# Nanobody designs against the signal recognition particle

The target was the signal recognition particle from Pseudomonadota, possibly a single domain of it.

Target sequence: MKLRYFGCCVLTLVVTEARAAASYEVVSNVGSVLAAEEFCGLNYDQPAIAAYIEKNVPADDMTFASSLNMQVIGVKAFQKEMSASQKTAHCTQIARVAKSYGFTK

Starting nanobody, numbered sequentially along the chain: EVQLVESGGGLVQTGDSLRLSCAASGSEVIIKYMAWFRQAPGKQRELVARVRTGRPNKYADFAKVRFTISRDTAKQTVYLQMSSLRPEDTAVYYCAVLDNKRWYWGQGTQVTVSS

Predicted structure:
Amino acid sequence: MKLRYFGCCVLTLVVTEARAAASYEVVSNVGSVLAAEEFCGLNYDQPAIAAYIEKNVPADDMTFASSLNMQVIGVKAFQKEMSASQKTAHCTQIARVAKSYGFTK
Amino acid sequence: EVQLVESGGGLVQTGDSLRLSCAASGSEVIIKYMAWFRQAPGKQRELVARVRTGRPNKYADFAKVRFTISRDTAKQTVYLQMSSLRPEDTAVYYCAVLDNKRWYWGQGTQVTVSS
Repeated sequence: MKLRYFGCCVLTLVVTEARAAASYEVVSNVGSVLAAEEFCGLNYDQPAIAAYIEKNVPADDMTFASSLNMQVIGVKAFQKEMSASQKTAHCTQIARVAKSYGFTK
Repeated sequence: EVQLVESGGGLVQTGDSLRLSCAASGSEVIIKYMAWFRQAPGKQRELVARVRTGRPNKYADFAKVRFTISRDTAKQTVYLQMSSLRPEDTAVYYCAVLDNKRWYWGQGTQVTVSS
């Protein structure tokens, strides 16, 4: 007598939000960090920026450059309203984020 | 998410007035920062004016005398009253808002001022 067992039906959960959410988050965060390079007196490694984008933006995202530019425009307008203390706090955190992204050494 | 619809643009004569409107929808909180930008052919997009909760309104130098920004918070609508229009005010005017650290932009409304 041959014993056969059937595996249970595998419920495949489709995670459908990761690509769009990552692109939105990447646009917002990268845009803020790039807009702050001159404002915070930083100097980013251009190949490192490209590497980050290649890893974190889907290759077929044809709107990324436009979305990033629009985020940078808004952020730069807002930077002009910062007090000295707000700028210090902002740039301190920007420098930490830029380092974690690999944009600075 | 947040959607913006501009209206009120058009073709006018030098010296005329226009009122631009921008209605924001899709935000779960009252938007605290609303602005008008413009972009003329061959130029960079530039701030015209902004309203910010708890702060005086802010204007670009070219707009300080001739333009007035206002807001209806209940309607989440920002307005730009433009007076004494000049040919150099010809541009696409864009509404922009800052909501939860993200900038949202309208599609733009054309303003053309003829001589």

All structures and binding effects below were computed, and would need to be confirmed by experiment.

## 1. p.Arg52Trp/p.Lys58His/p.Trp103Tyr

Taken together, p.Arg52Trp/p.Lys58His/p.Trp103Tyr strongly disfavored predicted binding. In the starting binder's CDR2, Arg52 lay against target Phe78 and formed a salt bridge with target Glu81, which Lys58 also touched. In CDR3, Trp103 rested on target Gly74 and made a backbone hydrogen bond to target Gln71.

The variant could not be placed reliably on the target. Removing two positive charges beside a glutamate may have contributed, but the three effects could not be separated. The starting binder remained the working design.

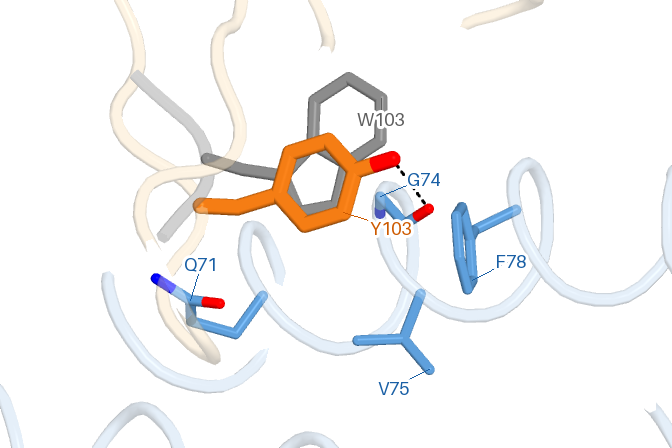
The binder's p.Trp103Tyr substitution is shown with the old side chain in gray, the new one in orange, and target Gln71, Gly74, Val75 and Phe78 in blue. These views use one predicted model apiece and draw its polar contacts as dashes; the text counts only contacts that most of the models share.

## 2. p.Arg102Leu

For the binder carrying p.Arg102Leu, predicted association with the target was favored over the working design. Arg102, in CDR3, had packed against target Tyr24 without forming a salt bridge. Leucine kept that contact and added target Val27. An aromatic ring and a valine offer a largely nonpolar surface, which probably suited a hydrocarbon side chain better than a charged one. This variant became the working design.

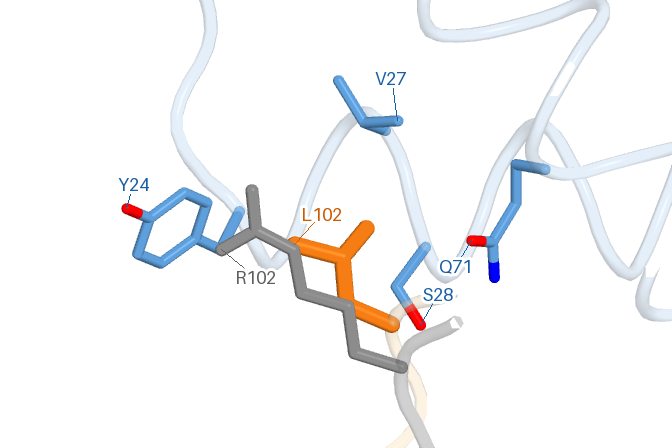
Binder p.Arg102Leu is shown with target Tyr24, Val27, Ser28 and Gln71.

## 3. p.Leu102Met

Once p.Leu102Met was introduced, the modelled interaction strengthened. Leucine had touched target Tyr24 and Val27, whereas methionine touched Val27 and Ser28. Methionine is also nonpolar, but it is longer, unbranched and more flexible, which may have let it settle more closely against this target helix. Met102 was carried forward.

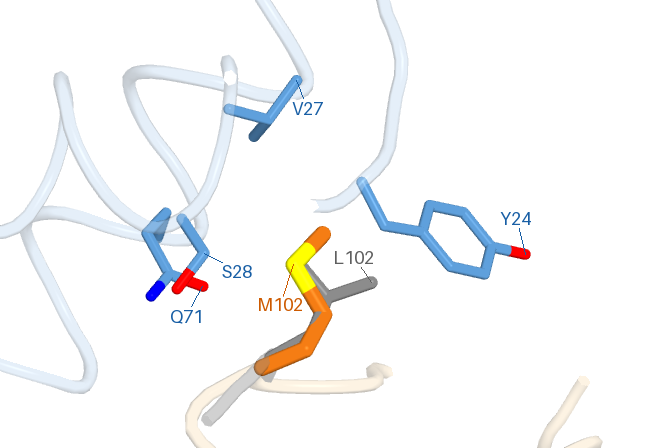
Binder p.Leu102Met is shown beside target Tyr24, Val27, Ser28 and Gln71.

## 4. p.Tyr33Lys/p.Lys58Trp/p.Trp103Ala

For the p.Tyr33Lys/p.Lys58Trp/p.Trp103Ala variant, the predicted strength of binding fell. In CDR1, Lys33 preserved the tyrosine's packing on target Phe78 but not its hydrogen bond to target Glu81. Trp58 made no lasting contact where lysine had touched Glu81. Ala103 kept the backbone hydrogen bond to target Gln71 and still touched Gln71 and Gly74.

Elsewhere, binder Leu47 and Arg50 gained contacts with target Ala77, and Arg50 replaced Arg52 against Phe78. The loss of two aromatic faces and the thinner contact around Glu81 could each have mattered. None of the substitutions was kept.

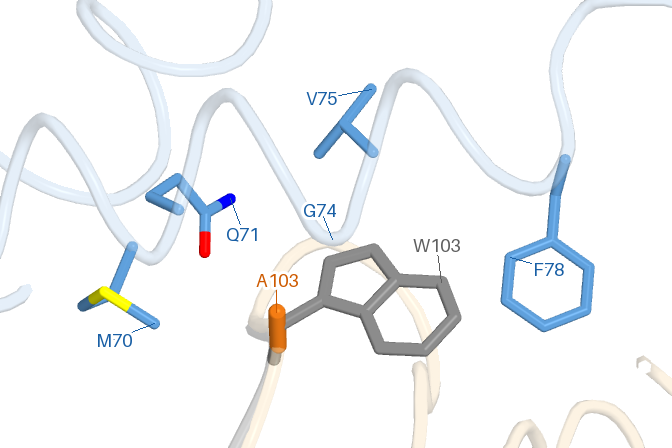
Binder p.Trp103Ala is shown with target Met70, Gln71, Gly74, Val75 and Phe78.

## 5. p.Arg52Leu

Taken on its own, p.Arg52Leu appeared roughly neutral for predicted binding. Leucine gave up the arginine's salt bridge to target Glu81 and its contact with target Phe78, and simply packed against Glu81. Binder Tyr33 also lost its hydrogen bond to that glutamate.

However, binder Lys58 switched from packing on Glu81 to forming a salt bridge with it, and binder Trp103 reached target Val75. A neighboring positive charge thus seemed able to stand in for Arg52. The working design was unchanged.

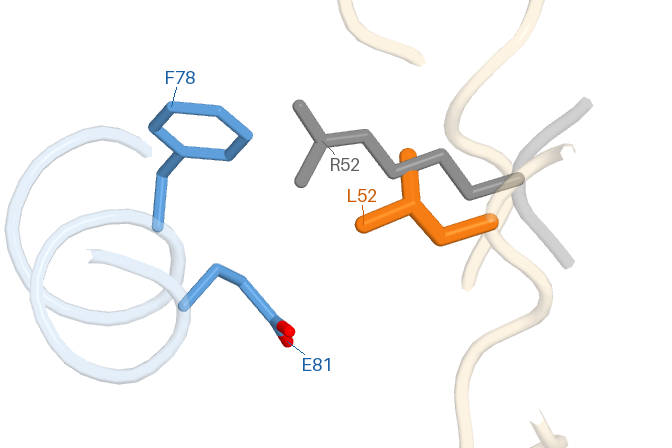
Binder p.Arg52Leu is shown next to target Phe78 and Glu81.

## 6. p.Leu98Ala

For the binder carrying p.Leu98Ala, computed association was disfavored relative to the working design. Leu98, in CDR3, had lain against the ring of target Phe78, and alanine made no stable contact with the target. Several neighbors shifted: binder Arg50 replaced Arg52 on Phe78, for example, and Tyr33 lost its hydrogen bond to target Glu81. A methyl group was probably too short to cover the ring, and the rearrangement did not appear to compensate. Leu98 was retained.

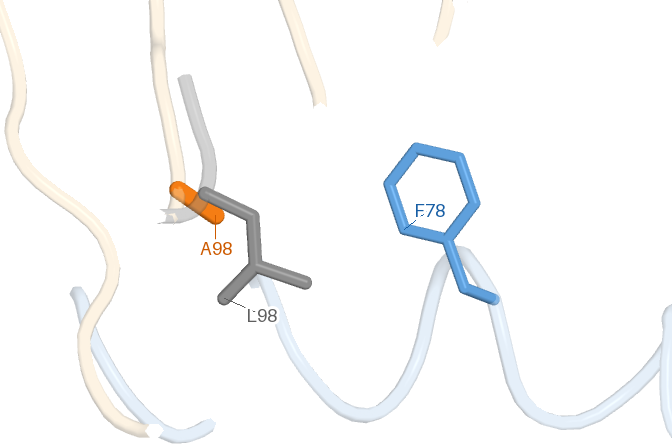
Binder p.Leu98Ala is shown with target Phe78.

## 7. p.Trp103Phe

Once p.Trp103Phe was introduced, the predicted interaction persisted at about the same strength. Phenylalanine kept the backbone hydrogen bond to target Gln71 and the contact with target Gly74, while trading packing on Gln71 for packing on Val75. Glycine has no side chain, so it leaves a flat patch on a helix that either ring could plausibly cover.

Binder Asn100 and Met102 gained contacts with target Tyr24. Hydrogen bonds were lost between binder Tyr33 and target Glu81, and between the binder's Lys101 backbone and target Ser28. These changes apparently balanced, and the working design kept Trp103.

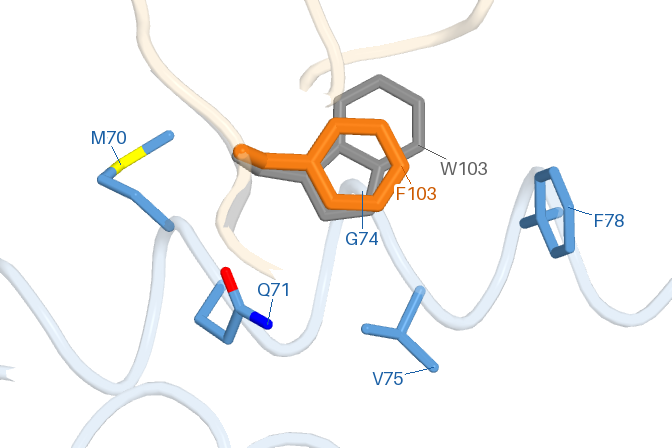
Binder p.Trp103Phe is shown against target Met70, Gln71, Gly74, Val75 and Phe78.

## 8. p.Arg52Leu/p.Lys58Arg/p.Trp103Phe

For the p.Arg52Leu/p.Lys58Arg/p.Trp103Phe variant, the predicted strength of binding grew. Leu52 packed against target Glu81, and Arg58 supplied a salt bridge in place of the one lost with Arg52. Phe103 kept its backbone bond to target Gln71 and now spanned Gly74, Val75 and Phe78. Binder Met102 added target Tyr24, while Tyr33 and Lys101 lost the same hydrogen bonds as in design 7.

The substitutions at 52 and 103 had each been about neutral alone, and p.Lys58Arg was not tested separately. The gain could therefore have come from arginine's broad charged group pairing well with Glu81, or from the combination. All three substitutions entered the working design.

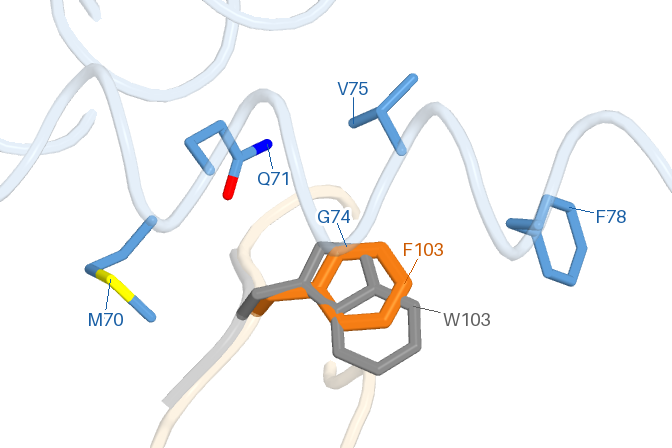
Binder p.Trp103Phe is shown among target Met70, Gln71, Gly74, Val75 and Phe78.

## 9. p.Tyr33Arg/p.Arg50Ala/p.Phe103Asn

As a set, p.Tyr33Arg/p.Arg50Ala/p.Phe103Asn heavily disfavored computed binding. Binder Tyr33 and Phe103 had both touched target Phe78, and Arg50 in CDR2 had formed a salt bridge with target Glu81. No dependable bound arrangement emerged for the variant. It replaced two aromatic rings with charged or polar groups and removed a partner of the glutamate, any of which might have been costly. The working design stood.

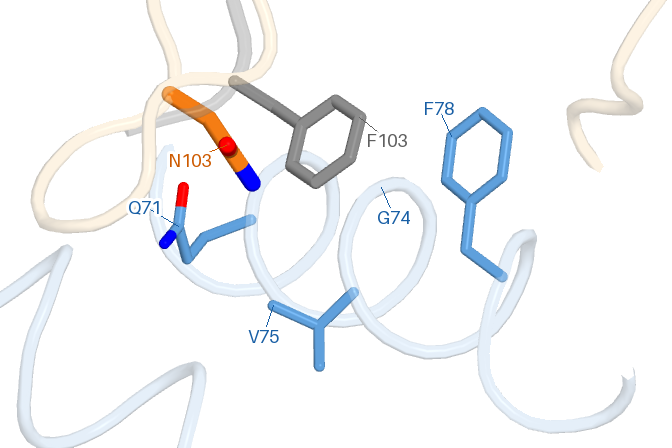
Binder p.Phe103Asn is shown with target Gln71, Gly74, Val75 and Phe78.

## 10. p.Phe103Tyr

For the binder carrying p.Phe103Tyr, predicted association was strongly disfavored relative to the working design. Tyrosine preserved the backbone bond to target Gln71 and the packing on Gly74 and Val75, and even added a hydrogen bond to the Gly74 backbone. However, it no longer touched target Phe78. Binder Leu98 also lost Phe78, and binder Arg50 and Leu52 stopped packing on target Glu81.

Tyrosine differs from phenylalanine only by a hydroxyl at the ring tip. Accommodating that group may have shifted the binder enough to loosen several contacts, outweighing the new hydrogen bond. Phe103 was retained.

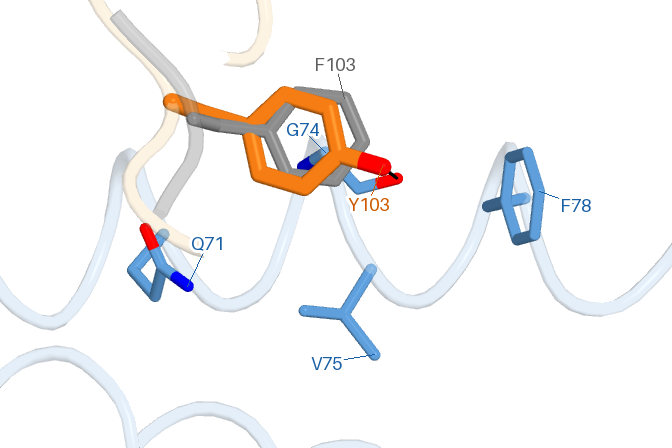
Binder p.Phe103Tyr is shown beside target Gln71, Gly74, Val75 and Phe78.

## 11. p.Leu98Pro

Once p.Leu98Pro was introduced, the modelled interaction weakened. Proline lost the leucine's contact with target Phe78 and found no consistent replacement. The binder's framework Trp105 also lost its hydrogen bond to the backbone of target Met70. Like alanine, proline probably lacked the reach to cover Phe78, and its constrained backbone may also have altered CDR3. The substitution was not adopted.

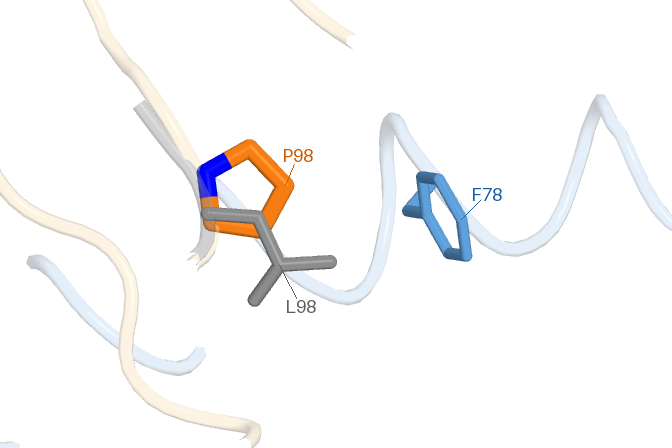
Binder p.Leu98Pro is shown near target Phe78.

## 12. p.Leu98Asp

For the p.Leu98Asp variant, the predicted strength of binding dropped sharply, and its position on the target was uncertain. Aspartate put a negative charge where leucine had met target Phe78. Shielding a carboxylate from water beside a nonpolar ring is generally costly, which offered a likely explanation. The working design kept Leu98.

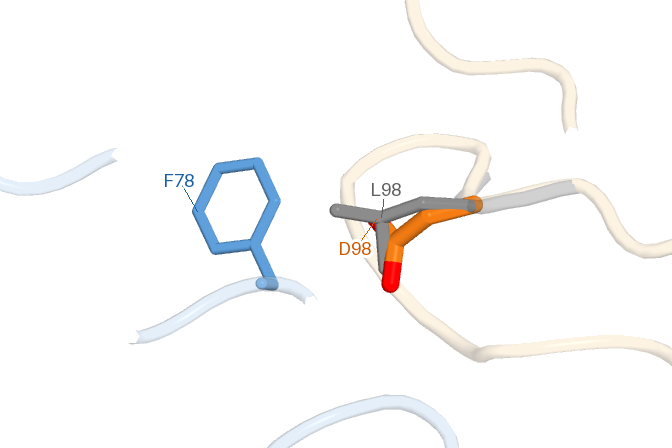
Binder p.Leu98Asp is shown with target Phe78, with the variant superimposed on the earlier design's pose.

## 13. p.Leu52Gly/p.Lys101Ser/p.Phe103Tyr

In combination, p.Leu52Gly/p.Lys101Ser/p.Phe103Tyr greatly disfavored predicted binding, and no credible complex was obtained. Glycine removed the side chain that had packed on target Glu81. Lys101, in CDR3, had made a salt bridge to target Glu25, a hydrogen bond to Asn29 and a backbone hydrogen bond to Gln71. Serine is short and uncharged, so it could not have reproduced the salt bridge.

Because p.Phe103Tyr alone had caused a large predicted loss, the cost of the other two substitutions remained unknown. None was carried forward.

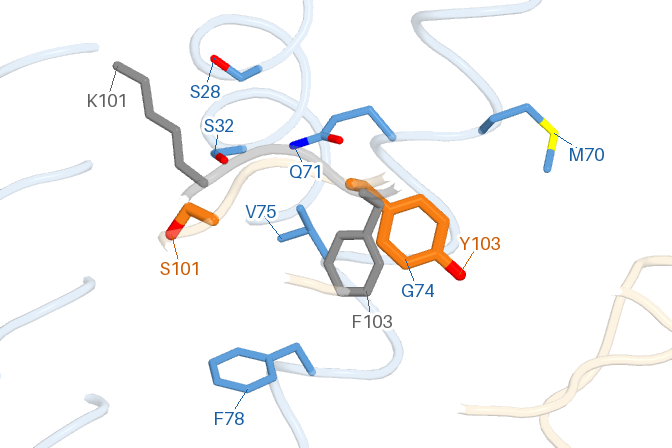
Binder p.Phe103Tyr and p.Lys101Ser are shown with target Ser28, Ser32, Met70, Gln71, Gly74, Val75 and Phe78, with the variant overlaid on the earlier design's pose.

## 14. p.Arg50Lys/p.Leu98Gly/p.Phe103Leu

For the binder carrying p.Arg50Lys/p.Leu98Gly/p.Phe103Leu, computed association fell far below that of the working design. No binding mode could be assigned with confidence. Lysine conserved the charge with which Arg50 had engaged target Glu81, but glycine removed the side chain facing target Phe78, and leucine replaced the flat ring over target Gly74, Val75 and Phe78. Poorer coverage of Phe78 was a plausible cause, although no substitution was isolated. The working design was unchanged.

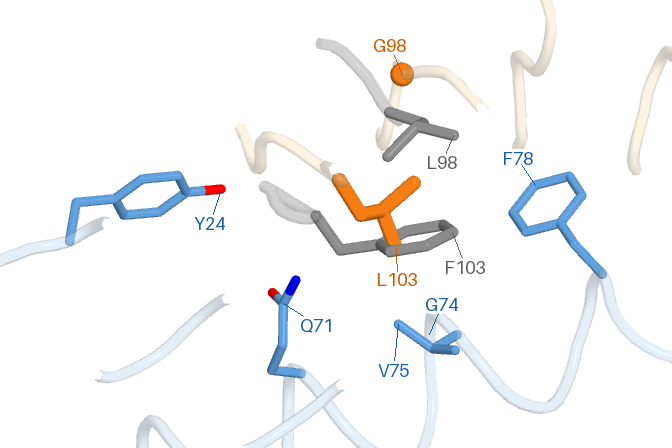
Binder p.Phe103Leu and p.Leu98Gly are shown with target Tyr24, Gln71, Gly74, Val75 and Phe78.

## 15. p.Leu52Pro/p.Leu98His/p.Phe103Leu

Once p.Leu52Pro/p.Leu98His/p.Phe103Leu was introduced, the predicted interaction weakened greatly, and the complex could not be modelled reliably. Proline may have strained CDR2 where Leu52 had touched target Glu81. Meanwhile, two nonpolar partners of target Phe78 changed at once, with a polar ring arriving at binder position 98 and an aromatic ring leaving position 103. Their separate contributions were unresolved, and none of the substitutions was kept.

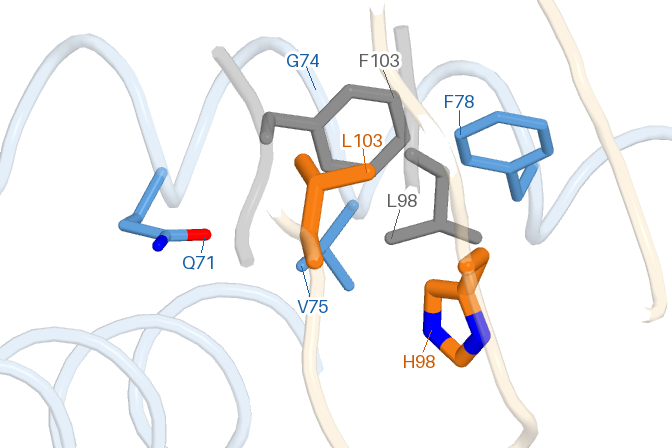
Binder p.Phe103Leu and p.Leu98His are shown with target Gln71, Gly74, Val75 and Phe78.

## 16. p.Leu98Ile

For the p.Leu98Ile variant, the predicted strength of binding shrank by a large margin. Isoleucine packed against target Phe78 just as leucine had, so the contacts did not explain the result. It branches closer to the backbone, which might have fitted poorly at the base of CDR3. Leu98 stayed in the working design.

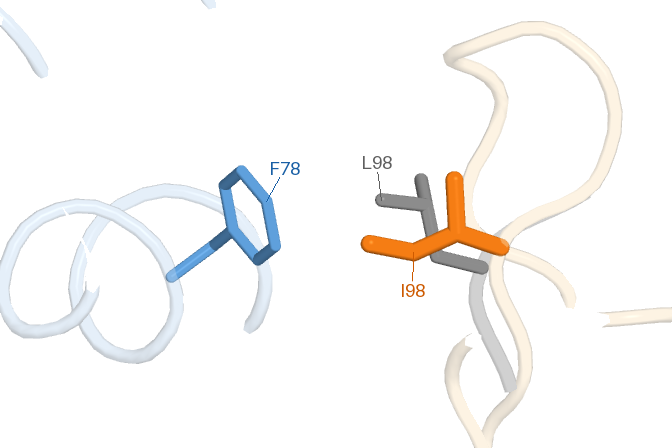
Binder p.Leu98Ile is shown against target Phe78.

## Overall best design

Design 8 was the best overall, with a confidently modelled interface and far better predicted binding than the starting nanobody. It differed from the start by p.Arg52Leu/p.Lys58Arg/p.Arg102Met/p.Trp103Phe.

Final sequence: EVQLVESGGGLVQTGDSLRLSCAASGSEVIIKYMAWFRQAPGKQRELVARVLTGRPNRYADFAKVRFTISRDTAKQTVYLQMSSLRPEDTAVYYCAVLDNKMFYWGQGTQVTVSS

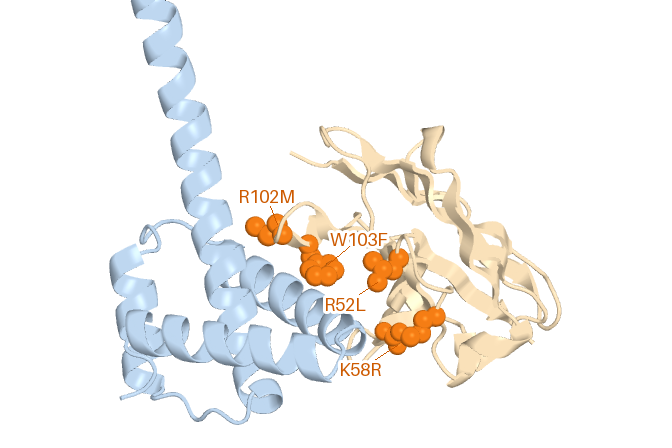
The whole final complex is shown with the target in pale blue, the binder in pale orange and the side chains that differ from the start as orange spheres.

## What the target wanted from a binder

The predictions favored close nonpolar packing around target Gly74, Val75 and Phe78, supplied by binder Tyr33, Leu98 and Phe103. Position 98 needed leucine's particular shape, since alanine, proline, aspartate and even isoleucine each lowered predicted binding. Position 103 accepted phenylalanine or tryptophan, with a backbone hydrogen bond to target Gln71. Against target Tyr24, Val27 and Ser28, binder position 102 did best with a flexible nonpolar side chain: methionine was preferred to leucine, and leucine to arginine.

Positive side chains met the flanking target glutamates. Binder Arg50 and Arg58 paired with Glu81, and Lys101 paired with Glu25, although none was varied alone. Position 52 tolerated leucine when position 58 supplied a salt bridge. The binder's framework Phe37, Arg45 and Trp105 covered target Met70, Ile73 and Ala77 and were never substituted.

The predictions most clearly argued against replacing Leu98 or placing tyrosine at 103. Less certainly, because the evidence came from combined substitutions, they disfavored losing the aromatic rings at 33 and 103 or stripping away the positive charges that faced the two glutamates.